Biochemist: A phenylalanine stands out amid the tyrosines and glutamates on the helical face of our target, the YhdB-like protein from Bacillus.

The target sequence is: MIDNIEEKKNAFFAFLVEKVLFECYLRETTCLEEKAVYEKFIALYDKELQRLNYELAIASLKEERVNL

The starting minibinder is: MIESLKEAAQARVNAIPDKIGDSDYEELQDIVEDMKKADSLGEALGYAPDIIDVNRKIVFNGSKDDPKAKLTPEDVIESLKVVIKVLNQ

How do they meet?

Structural biologist: That is target Phe41, and binder Val59, Pro73 and Val76 gather around it. The binder's third and fourth helices supply most of the contacts. Every structure and binding outcome here is computed, with no measurement behind it.

Biochemist: Binder Ile77, in helix 4, rests on target Leu44 and Tyr45, while binder Leu87 has no steady target contact. Should I expect p.Ile77Arg/p.Leu87Ile to leave binding intact, or change it?

Structural biologist: Change it, much for the worse, in the prediction. No reliable pose emerges, and this pair alone cannot tell us which mutation is responsible.

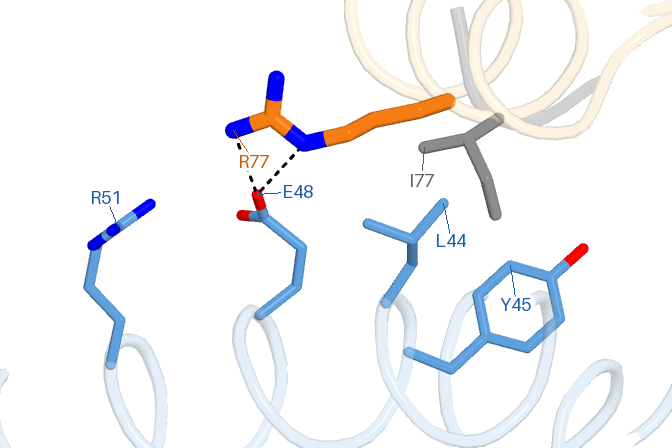
Mutation p.Ile77Arg near target Leu44, Tyr45 and Glu48, with the old side chain gray, the new one orange and target residues blue. These views use one predicted model apiece and draw its polar contacts as dashes; some don't hold up in repeat predictions, and the text doesn't count them.

Biochemist: Binder Leu45, in helix 3, also lacks a steady target partner. Is the binder worse after p.Leu45Ser/p.Ile77Arg than at the start?

Structural biologist: Yes, it is predicted to bind far worse, and its placement is uncertain. Suspicion falls on the shared p.Ile77Arg, which puts a charge on a hydrophobic contact.

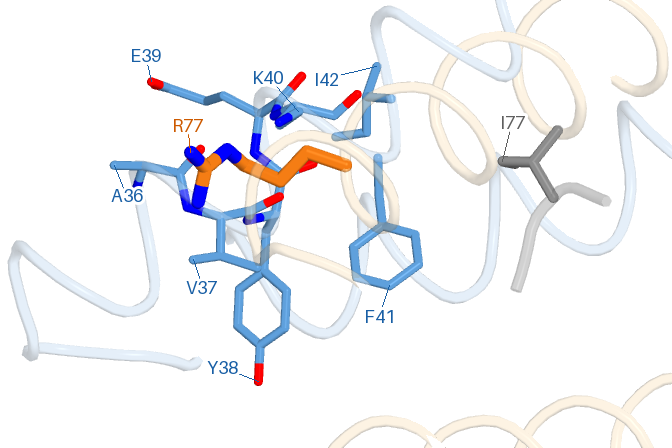
Mutation p.Ile77Arg, laid onto the earlier pose, with target residues Ala36 through Ile42.

Biochemist: If just the two noncontact mutations, p.Leu45Ser/p.Leu87Ile, went in, would the complex be more or less stable?

Structural biologist: More stable, as modelled, making this the best design so far. Neither new residue steadily touches the target, so contacts don't explain the gain. Both carry forward.

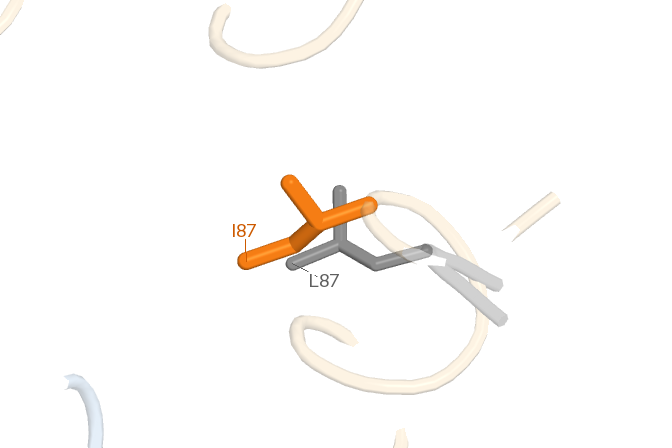
Mutation p.Leu87Ile, with no target residue close enough to draw.

Biochemist: I only have budget for improvements. In helix 4, Leu80 meets target Ala14, Phe15 and Glu18, and Ile84 meets target Ala11, Ala14 and Phe15. Does p.Leu80Met/p.Ile84Leu qualify?

Structural biologist: It doesn't; predicted binding falls steeply, leaving no dependable pose. Both replacements are hydrophobic, which suggests that this patch is sensitive to shape.

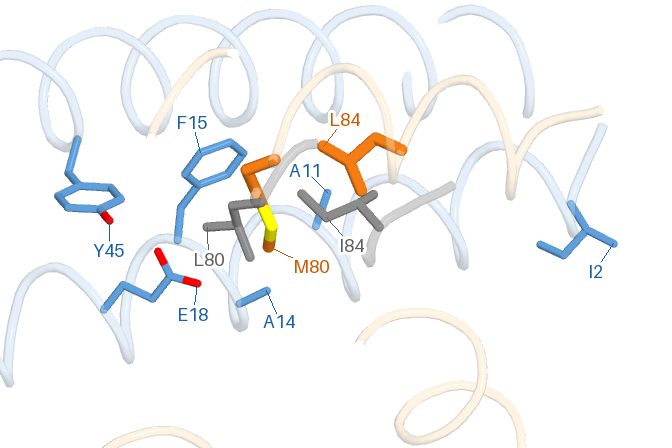
Mutations p.Leu80Met/p.Ile84Leu beside target Ala11, Ala14, Phe15 and Glu18.

Biochemist: Would p.Ile77Arg alone, replacing the isoleucine against target Leu44 and Tyr45, leave binding intact?

Structural biologist: No, predicted binding becomes far worse. The arginine keeps both contacts and adds a salt bridge to target Glu48. Perhaps, in this background, that bridge cannot repay the cost of drawing a charge out of water.

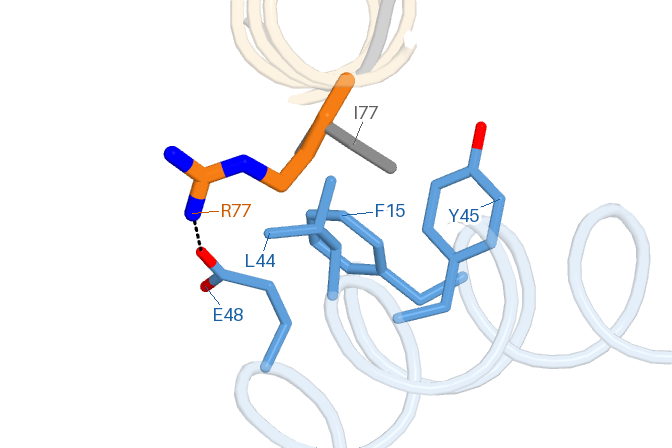
Mutation p.Ile77Arg among target Phe15, Leu44, Tyr45 and Glu48.

Biochemist: In helix 4, Glu74 forms a salt bridge with target Lys40 and touches target Leu44, while binder Lys81 pairs with target Glu48. Is p.Glu74Leu/p.Lys81Tyr worse than the best design so far?

Structural biologist: Yes, it is expected to bind far worse, with no clear docking position. Removing both charge pairs is a plausible cause, though their separate worth is unknown.

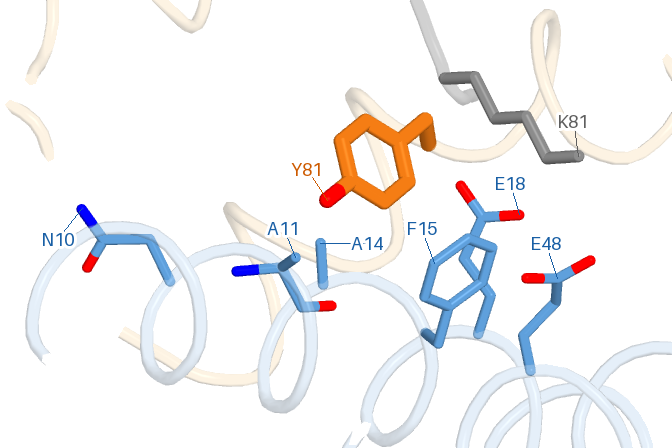
Mutation p.Lys81Tyr, laid onto the earlier pose, with target Ala14, Phe15, Glu18 and Glu48.

Biochemist: In helix 3, Arg56 lies against target Tyr25 and hydrogen-bonds to target Tyr38. Binder Phe60 covers target Glu34, Val37 and Tyr38. Would p.Arg56Asn/p.Phe60Arg make the complex more or less stable?

Structural biologist: Much less stable, by prediction, and the arrangement is unresolved. Asparagine may be too short to reach the tyrosines, and arginine may suit the patch around target Val37 poorly.

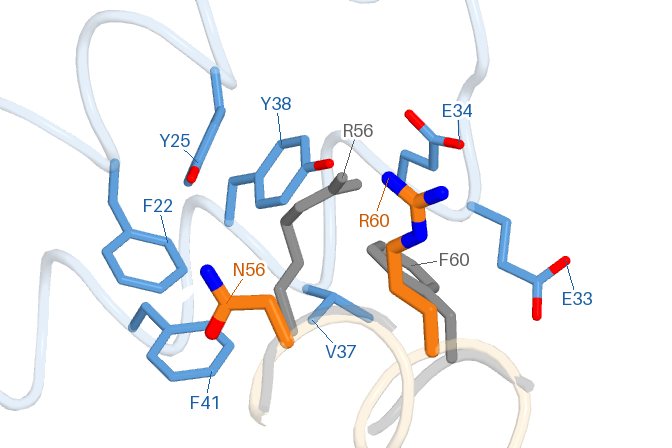
Mutations p.Arg56Asn/p.Phe60Arg, laid onto the earlier pose, with target Tyr25, Glu34, Val37 and Tyr38.

Biochemist: Take binder Phe60, on that same patch, and Leu80, over target Ala14 and Phe15. Does p.Phe60Tyr/p.Leu80Gln earn a place in my budget?

Structural biologist: It doesn't; computed binding drops sharply. There is no trustworthy pose, but both mutations add polar groups to packing surfaces, where they may lack hydrogen-bond partners.

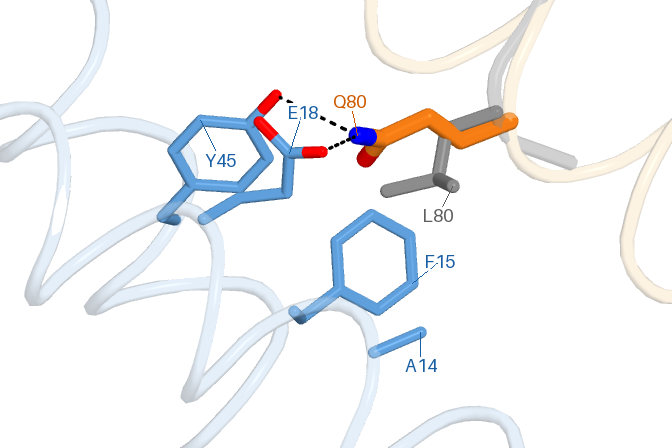
Mutation p.Leu80Gln with target Ala14, Phe15, Glu18 and Tyr45.

Biochemist: Should I expect p.Ile77Lys, at the contact with target Leu44 and Tyr45, to preserve binding or change it?

Structural biologist: Expect a large change for the worse, with the binder no longer reliably placed. A flexible, charged lysine probably cannot replace the isoleucine's compact packing here.

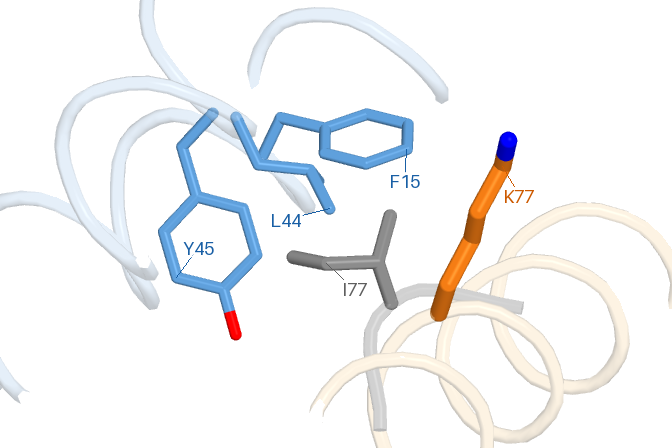
Mutation p.Ile77Lys beside target Phe15, Leu44 and Tyr45.

Biochemist: Binder Arg12 reaches from helix 1 to form a salt bridge with target Glu18. Changing it along with that isoleucine gives p.Arg12Asn/p.Ile77Val. Is this a worse binder?

Structural biologist: Yes, far worse in the prediction, without a settled pose. Asparagine gives up the charge and valine trims the packing surface; either could matter.

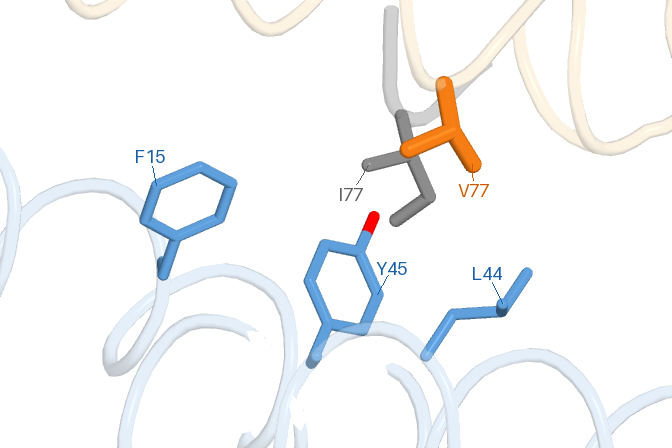
Mutation p.Ile77Val, laid onto the earlier pose, with target Phe15, Leu44 and Tyr45.

Biochemist: If p.Phe60Tyr went in alone, on the ring facing target Glu34, Val37 and Tyr38, would stability rise or fall?

Structural biologist: Modelled stability falls a long way, and the docking becomes uncertain. The only addition is a hydroxyl, so I infer that this spot tolerates extra length or polarity poorly.

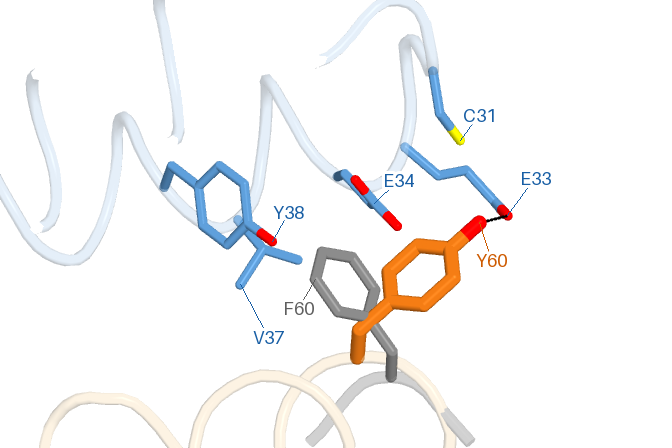
Mutation p.Phe60Tyr near target Cys31, Glu34, Val37 and Tyr38.

Biochemist: Binder Pro17, in helix 1, makes no lasting contact with the target. Does p.Pro17Ala qualify as an improvement?

Structural biologist: It qualifies; predicted binding goes up, and it joins the best design so far. Alanine makes no lasting contact either. It may steady the binder's helix, since it has the backbone amide hydrogen that proline lacks.

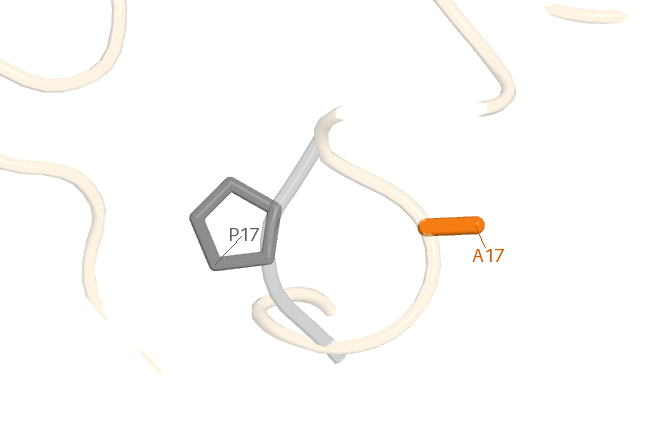
Mutation p.Pro17Ala, with the old binder laid onto the new pose and no target residue near enough to draw.

Biochemist: Binder Phe60 still sits on target Glu34, Val37 and Tyr38, and binder Ile77 on target Leu44 and Tyr45. Should p.Phe60Val/p.Ile77Arg leave binding intact, or change it?

Structural biologist: Change it, for the better, as predicted, and both carry forward. Valine keeps the ring's partners. Arginine keeps the isoleucine's, and both packs against target Glu48 and forms a salt bridge with it. That bridge also appears in the unfavorable single mutant, so it cannot be the whole explanation. The smaller Val60 may let the binder seat differently, but binder Ala17 is now present too, and no variant isolates the valine.

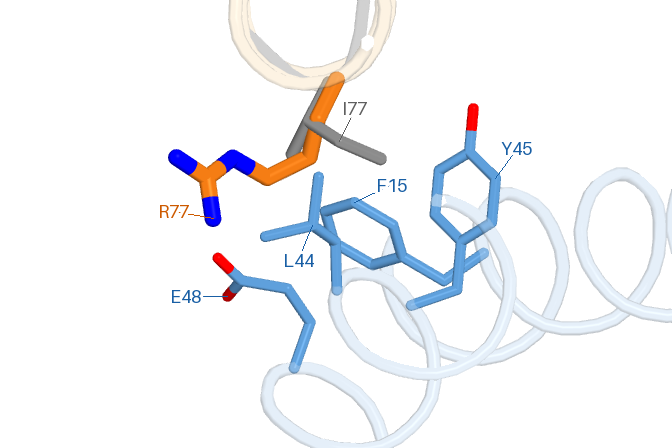
Mutation p.Ile77Arg with target Phe15, Leu44, Tyr45 and Glu48.

Biochemist: Now binder Arg77 and Lys81 both pair with target Glu48, and the lysine also leans on target Phe15. Is the binder worse after p.Arg77Ser/p.Lys81Ala?

Structural biologist: Yes, its computed binding is far worse. Serine only grazes target Phe15 and Tyr45, alanine has no steady partner, and binder Asn88 loses its hydrogen bond to the backbone of target Glu7. These short, neutral side chains probably sacrifice both packing and charge pairing.

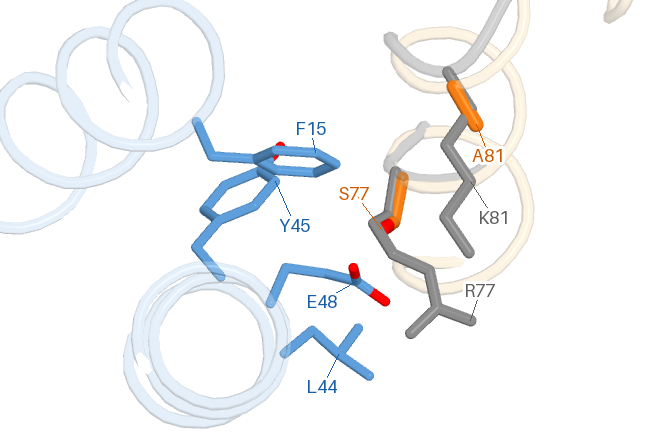
Mutations p.Arg77Ser/p.Lys81Ala with target Phe15, Leu44, Tyr45 and Glu48.

Biochemist: In helix 3, Ile52 nestles against target Glu18, Leu21 and Phe22, while Asp53 just brushes target Tyr25. Would p.Ile52Leu/p.Asp53Ile give a more or less stable complex?

Structural biologist: A much less stable one, as modelled, with no convincing pose. Moving the branch point at 52 might spoil the fit, though losing the neighboring aspartate could also contribute.

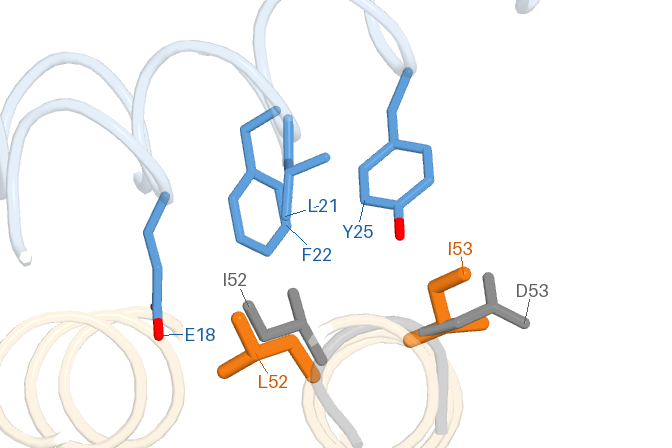
Mutations p.Ile52Leu/p.Asp53Ile, laid onto the earlier pose, with target Glu18, Leu21, Phe22 and Tyr25.

Biochemist: Consider that aspartate with binder Val60, which touches target Glu34, Val37 and Tyr38. Is p.Asp53Asn/p.Val60Pro worth my budget?

Structural biologist: It isn't; predicted binding goes far down, and no contacts can be trusted. Proline may distort helix 3, but its effect isn't separated from the asparagine's.

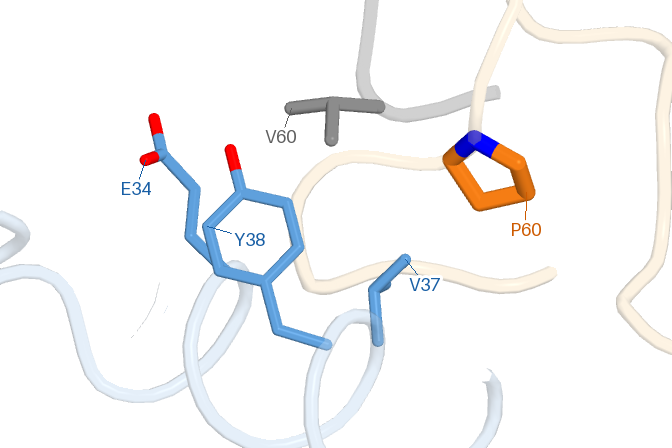
Mutation p.Val60Pro, laid onto the earlier pose, with target Glu34, Val37 and Tyr38.

Biochemist: Binder Ile84 lies over target Ala11, Ala14 and Phe15. Should I expect p.Ile84Leu alone to leave binding intact?

Structural biologist: No, expect it to worsen. Leucine retains target Ala11 and Phe15 but loses Ala14, and the hydrogen bond from binder Asn88 to the target Glu7 backbone disappears. Isoleucine's branching seems to seat this end of helix 4 better.

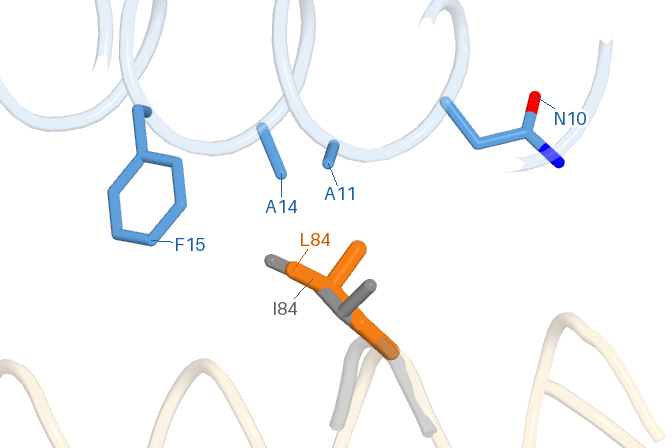
Mutation p.Ile84Leu beside target Asn10, Ala11, Ala14 and Phe15.

Biochemist: Binder Ile52 and Leu80 both touch target Glu18 and its hydrophobic neighbors. Does p.Ile52Met/p.Leu80Gln bind worse than the best design so far?

Structural biologist: Yes, far worse by prediction, with no well-defined pose. Both variants containing Gln80 fare badly, consistent with a need for nonpolar packing there, but each carries another mutation.

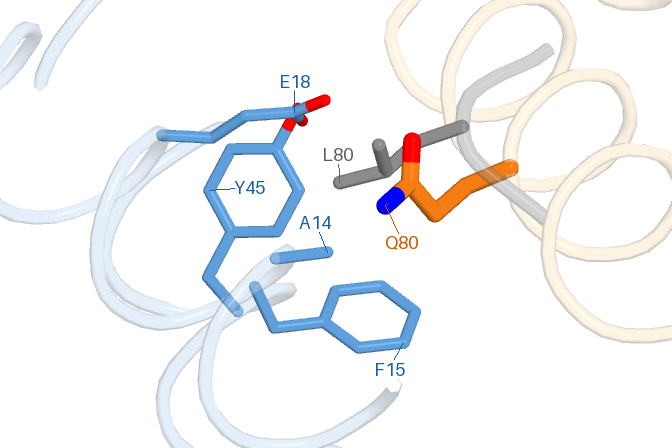
Mutation p.Leu80Gln near target Ala14, Phe15, Glu18 and Tyr45.

Biochemist: Binder Arg12 pairs with target Glu18, and binder Glu74 with target Lys40. With p.Arg12Tyr/p.Glu74Trp, would the complex be more or less stable?

Structural biologist: Far less stable, as computed, and its geometry is uncertain. Neither aromatic residue can form a salt bridge, and their bulk may add to the cost.

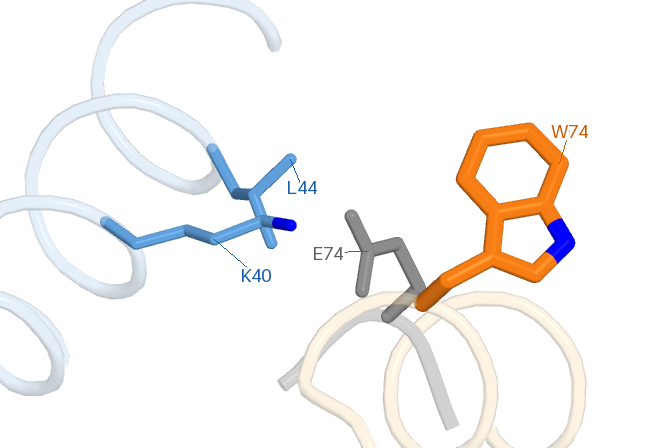
Mutation p.Glu74Trp, laid onto the earlier pose, with target Lys40 and Leu44.

Biochemist: Which design comes out best overall?

Structural biologist: The one carrying p.Pro17Ala/p.Leu45Ser/p.Phe60Val/p.Ile77Arg/p.Leu87Ile. It is predicted to bind far better than the start, with a confidently modelled interface.

Its sequence is: MIESLKEAAQARVNAIADKIGDSDYEELQDIVEDMKKADSLGEASGYAPDIIDVNRKIVVNGSKDDPKAKLTPEDVRESLKVVIKVINQ

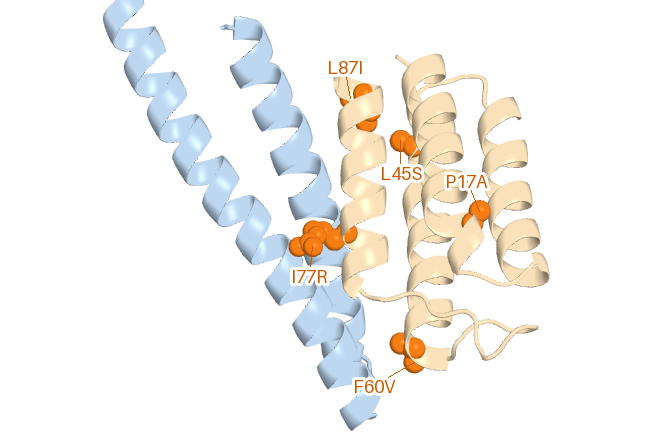
The whole final complex, with the target pale blue, the binder pale orange and side chains that differ from the start as orange spheres.

Biochemist: So what does this target want from a binder?

Structural biologist: The predictions favor closely fitted hydrophobic side chains: Ile52 against target Leu21 and Phe22, and Leu80 and Ile84 over target Ala14 and Phe15. Binder Val59, Pro73 and Val76 surround target Phe41, though no variant probes them.

Around that core, they favor keeping the polar partners: Arg12 for target Glu18, Glu74 for target Lys40, Lys81 for target Glu48, Arg56 for target Tyr38, and Asn88 for target Glu7 and Asn10. Much of this rests on paired mutations or contacts alone. Binder Arg77 is favored only in the design that also has compact Val60 and Ala17. Away from the interface, Ala17 helps, as does the pair Ser45 and Ile87.

The predictions argue against tyrosine at binder position 60, lysine at 77 in the background tried, leucine at 84, and combinations that remove salt bridges or put proline into helix 3.